Q: The target is a DUF5082 domain-containing protein from Bacillota: MGRAEIQAEINEINQSISSLTTEIDKFVEIKKSLTSFPTTISYVLVSDENIKSGYNLAGKKYSEQTTSEQELLKNLKRDFNTKIDNVSEKVSKKIQELEEEKSDLAIRKFLLGIDLLATKE

The starting antibody Fv, with heavy (HC) and light (LC) chains each numbered sequentially, is: VH: QVQLQQSGTELMRPGASVKISCKAFGYDITDYYLNWMKQRPGQGLDWIGYITPEGRSLTNNRKFKGKATLTVDRSSSTAYMELSSLTSEDSAVYYCARLDSKPPPFGYWGQGTLVTVSA VL: DIVLTQSPTYLAVSLGQRATISCRASESGDDEFPDLLHWYQQKPGQPPKLLIYRTSKLASGIPARFSGSGSRTDFTLTINPVETDDVATYYCQQLSDPNITFGSGTKLEIK

A: All structures and binding effects here are computed predictions, not laboratory measurements.

Q: What is the expected binding outcome of HC L58Q?

A: Probably diminished binding. In CDR-H2, HC L58 rests against target L117 and A118. The variant cannot be placed reliably, but a polar amide may suit that hydrophobic patch poorly.

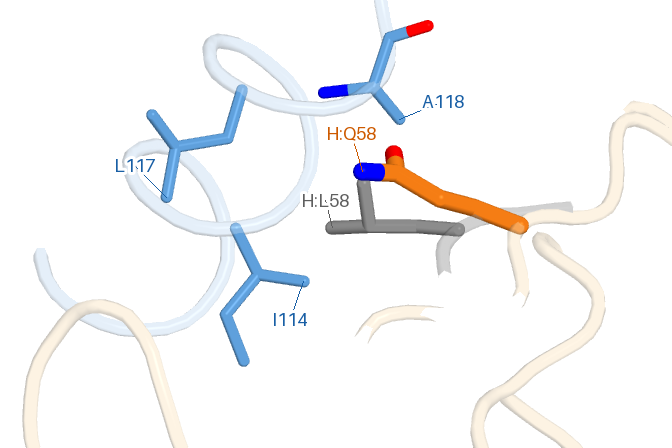
HC L58Q is shown with the old side chain in gray, the new in orange, and target I114, L117 and A118 in blue. These views use one predicted model apiece and draw its polar contacts as dashes; the text goes by what most predictions agree on, which may be fewer bonds.

Q: Is binding to the target diminished in the HC S101T variant?

A: No; it is predicted to be enhanced, and this design becomes the baseline. In CDR-H3, serine only grazes target I107, whereas threonine packs against target L111, plausibly helped by its extra methyl group. HC E54 also no longer sits near the like-charged target D115.

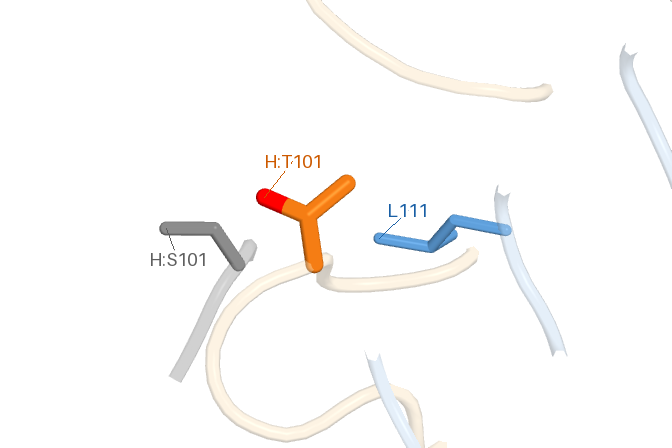
HC S101T is shown with target L111.

Q: Verdict on LC D30K, L95A and D97G?

A: Predicted to be detrimental. In the baseline, LC D30 forms a salt bridge with target K109, while LC L95 packs against target F110 and LC D97 brushes it. The new arrangement is uncertain; charge repulsion and lost hydrophobic bulk are both possible causes.

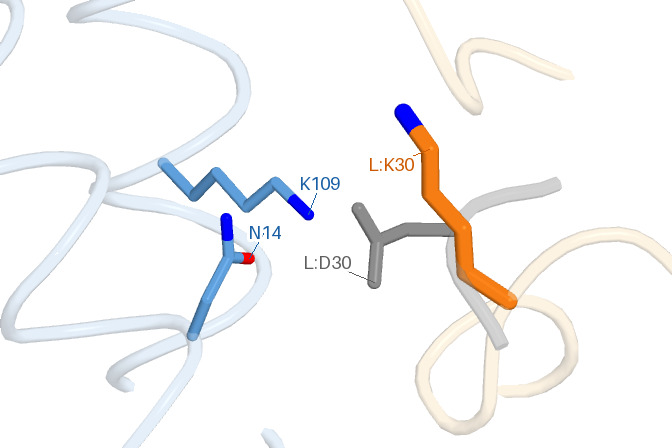
LC D30K is shown with target N14 and K109.

Q: In which direction do HC G55R and LC S96G push binding?

A: Downward, by prediction. Neither position holds a consistent target contact before or after, so the contacts do not explain the decline.

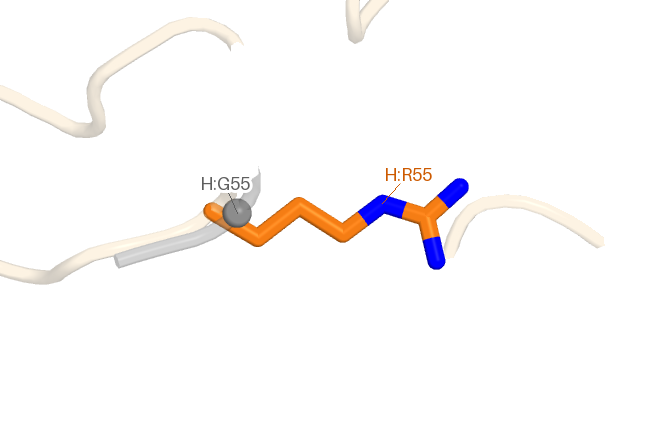
HC G55R is shown with no target residue close enough to draw.

Q: What is the expected outcome of HC P104A?

A: Probably diminished binding. This CDR-H3 proline has no stable target contact in the baseline, and the variant has no dependable pose. Proline restricts the backbone, so it may help shape the loop.

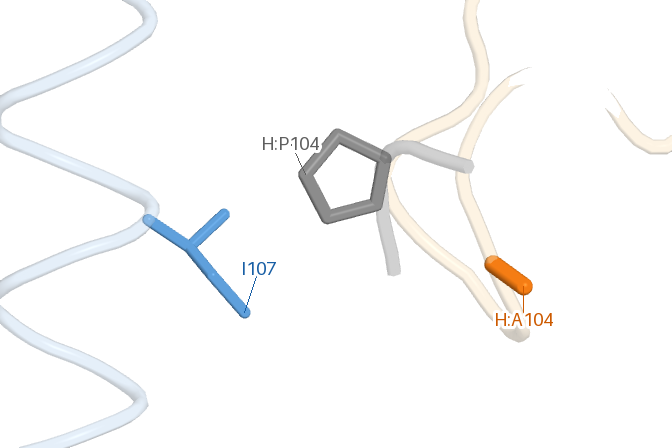
HC P104A is overlaid on the baseline pose beside target I107.

Q: Is binding diminished with HC G55R and LC D97E?

A: Yes, greatly diminished in the prediction. HC G55 has no lasting contact and LC D97 only skims target F110. With the variant's placement unresolved, the contacts cannot account for so large a loss.

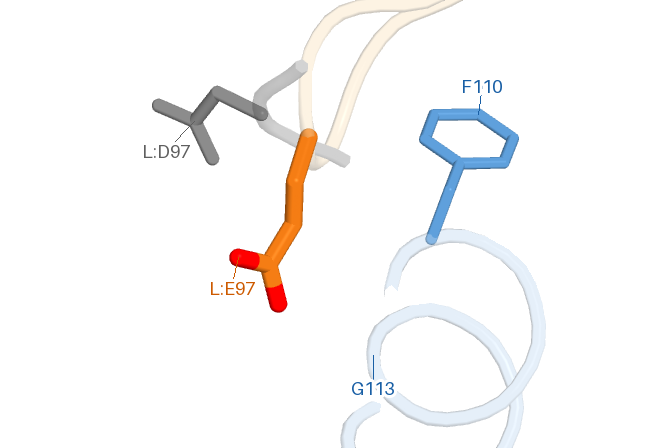
LC D97E is shown with target F110 and G113.

Q: Verdict on HC G55R alone?

A: Detrimental, as modelled. No reliable pose emerges, but since the glycine holds no target contact, CDR-H2 may need its small size or backbone freedom. The drop is milder than with LC D97E, suggesting that glutamate adds a cost in that pairing.

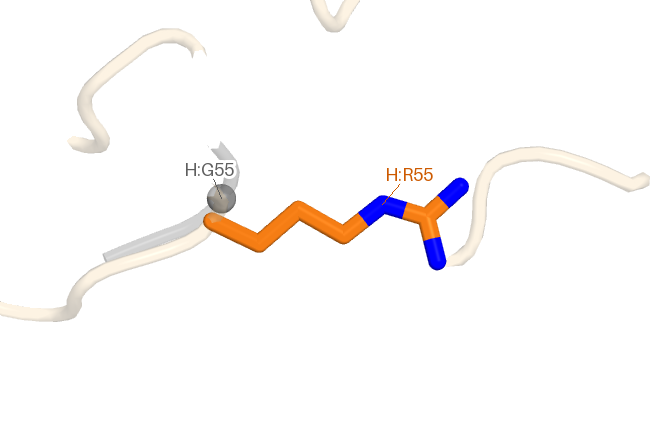
HC G55R is overlaid on the baseline pose, with no target residue within drawing range.

Q: In which direction do HC Y33L, HC L99Y and LC L36W push binding?

A: Sharply downward, by prediction. In the baseline, HC Y33 lies against target I114 and hydrogen-bonds to target D115, HC L99 meets target F110, and LC L36 covers target A106 and I107. Leucine cannot make that hydrogen bond, and the larger rings might crowd the interface, but the pose is uncertain and no substitution can be singled out.

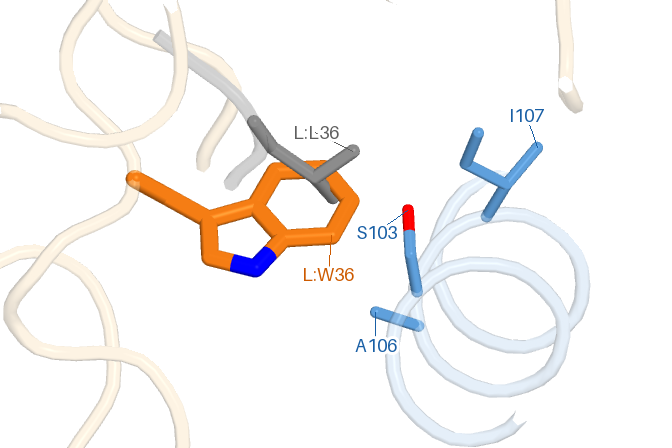
LC L36W is shown with target S103, A106 and I107.

Q: What is the expected outcome of HC L58A?

A: Probably diminished binding. The leucine touches target A118 in this baseline, while alanine's contacts cannot be assigned. Since glutamine also fares worse, the position seems to want both bulk and hydrophobicity.

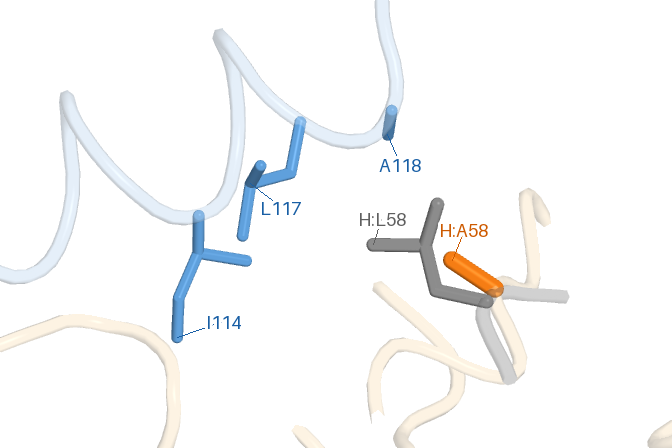
HC L58A is shown with target I114, L117 and A118.

Q: Is binding diminished with HC P104F, LC F33D and LC R54L?

A: No; predicted binding is enhanced, and all three enter the baseline. Two previously unengaged positions find partners: HC F104 packs against target I107, and LC D33 forms a salt bridge with target K109. LC R54L gives up salt bridges to target E100 and D104 and a hydrogen bond to target S103, leaving faint contact with target S103 and I107. Elsewhere, LC E32 gains a hydrogen bond to target S18. The gains apparently outweigh the losses, though the credit cannot be divided.

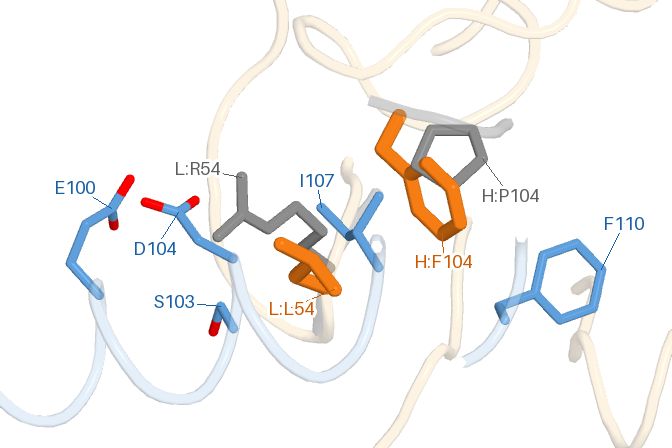
LC R54L and HC P104F are shown with target E100, S103, D104, I107 and F110.

Q: Verdict on HC Y50H with LC L36V?

A: Predicted to be strongly detrimental. Histidine keeps tyrosine's contact with target I114, but the shorter valine loses leucine's hold on target F110. The salt bridge from LC K57 to target E100 also disappears, although other contacts form. Reduced hydrophobic coverage at either position could be responsible.

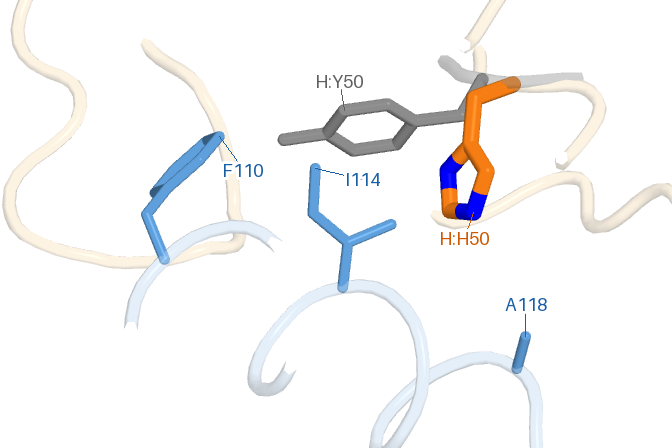
HC Y50H is shown with target F110, I114 and A118.

Q: In which direction do HC Y50F and L99F push binding?

A: Upward, by prediction, making this the baseline. Without its hydroxyl, the ring at HC 50 meets target L117 and A118 as well as I114. HC F99 reaches target F110 and L111, where leucine meets only L111. Framework residue HC W47 also gains contact with target I114. Together, the nonpolar rings seem to fit this hydrophobic helix face better.

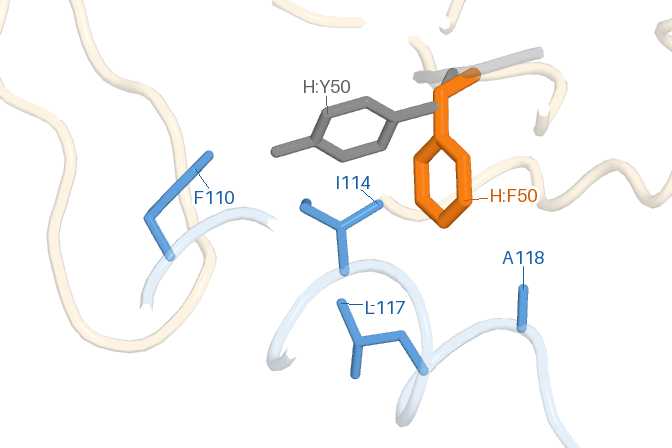
HC Y50F is shown with target F110, I114, L117 and A118.

Q: What is the expected outcome of HC G55R with LC D33F?

A: Probably much diminished binding. LC 33 trades its salt bridge with target K109 for packing against target I17, K102 and A106, while HC 55 stays unengaged. The charge pair may be worth more than that packing, but HC G55R is also unfavorable alone.

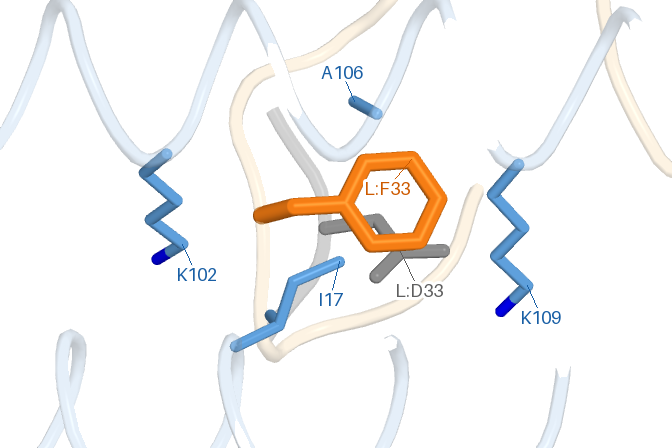
LC D33F is shown with target I17, K102, A106 and K109.

Q: Is binding diminished with HC T52N and G55R?

A: Yes, diminished in the prediction. Arginine now makes a salt bridge to target D115, but asparagine loses threonine's light touch on target D115 and A118. HC Y33, W47 and F50 also lose packing against target D115, I114 and A118, respectively. The new bridge apparently fails to repay that disturbance.

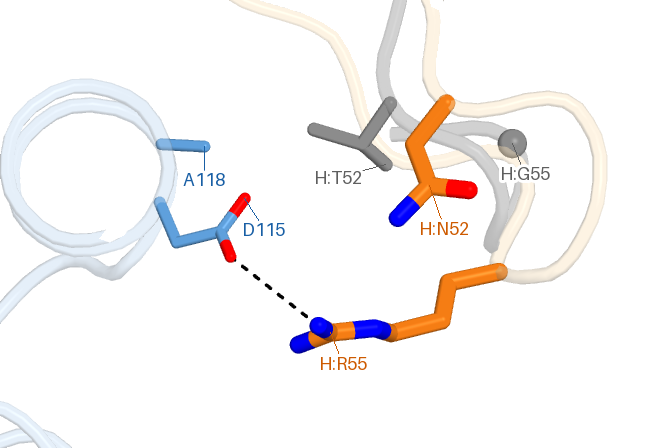
HC T52N and G55R are shown with target D115 and A118.

Q: Verdict on HC F50Y, LC L54R and LC D97E?

A: Detrimental, as modelled. Tyrosine keeps target I114 but loses L117 and A118, and HC F104 comes off target I107. LC R54 regains its salt bridges to target E100 and D104, while LC E97 picks up a glancing contact with target F110. Hydrophobic packing may matter more than those bridges, though the three effects cannot be separated.

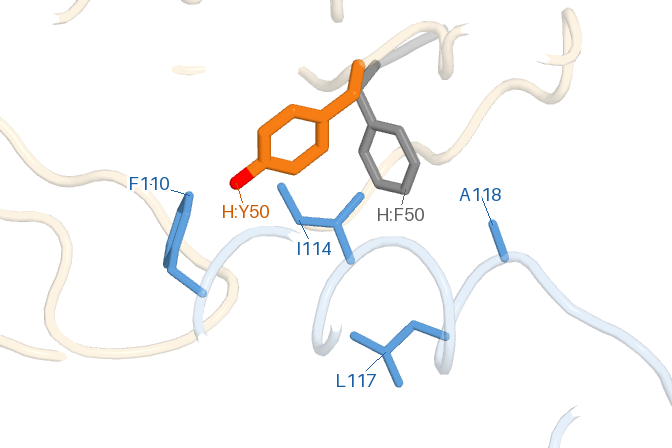
HC F50Y is shown with target F110, I114, L117 and A118.

Q: In which direction do HC S57L, HC L58A and LC N99T push binding?

A: Downward, by prediction. HC L57 gains only a slight touch on target A118, HC 58 shifts from target L117 to A118, and LC 99 grazes target F110 either way. HC R56 also loses its hydrogen bond to target T119. This fits the earlier preference for HC L58.

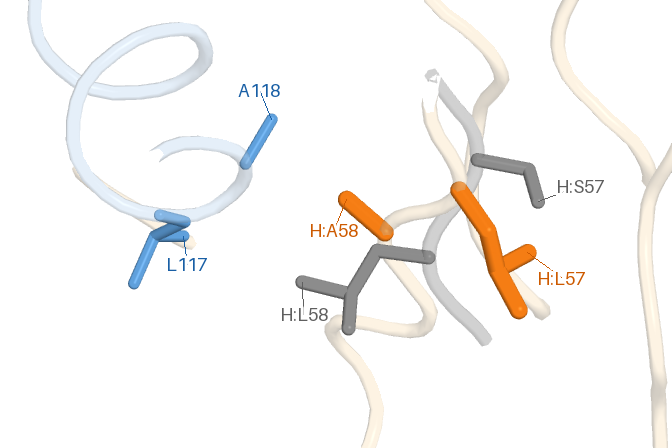
HC L58A and S57L are shown with target L117 and A118.

Q: What is the expected outcome of HC T101M, LC E32Y and LC S96F?

A: Probably diminished binding. Methionine packs more fully against target I107, while LC F96 loses serine's marginal contact with target F110. LC Y32 lies against target N14 and S18, without glutamate's hydrogen bond to target S18 or the backbone hydrogen bond with target K102. Those polar losses may outweigh the added packing.

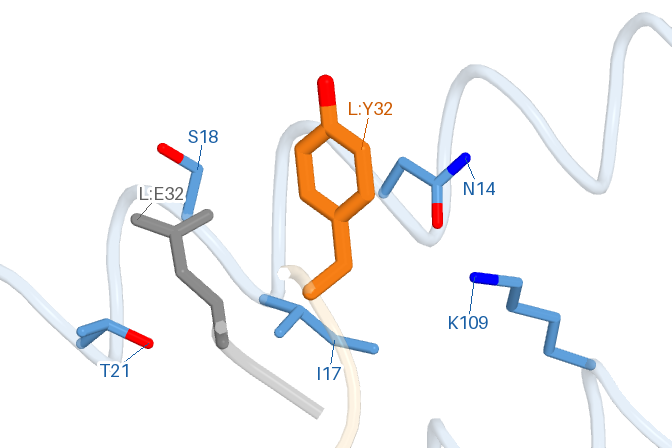
LC E32Y is shown with target N14, I17, S18, T21 and K109.

Q: Which design is best overall?

A: The one carrying HC Y50F, L99F, S101T and P104F with LC F33D and R54L. It is predicted to bind far better than the start, with moderate confidence in its interface. Its sequence is: VH: QVQLQQSGTELMRPGASVKISCKAFGYDITDYYLNWMKQRPGQGLDWIGFITPEGRSLTNNRKFKGKATLTVDRSSSTAYMELSSLTSEDSAVYYCARFDTKPFPFGYWGQGTLVTVSA VL: DIVLTQSPTYLAVSLGQRATISCRASESGDDEDPDLLHWYQQKPGQPPKLLIYLTSKLASGIPARFSGSGSRTDFTLTINPVETDDVATYYCQQLSDPNITFGSGTKLEIK

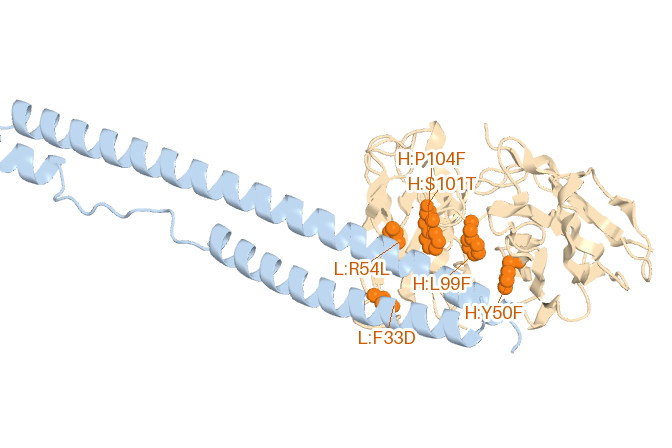
The final complex shows the target in pale blue, the binder in pale orange, and side chains changed from the start as orange spheres.

Q: What does this target want from a binder?

A: The predictions favor aromatic and other nonpolar side chains along one helix face: HC F104 on target I107, HC F99 on target F110 and L111, HC F50 on target I114, L117 and A118, and HC L58 on target L117. HC W47 and LC L95, P98 and I100 complete that cover. Threonine is preferred to serine at HC 101, the only gain traced to a single substitution.

Around this core, they favor matched polar partners: LC D30 and D33 for target K109, LC E32 for target S18, HC Y33 for target D115, HC R56 for target T119, and HC K102 for target E100.

They disfavor arginine at HC 55, glutamine or alanine at HC 58, and alanine at HC 104. Less certainly, the combined substitutions argue against resizing LC L36, removing the CDR-L1 acids, or gaining salt bridges at the expense of hydrophobic packing.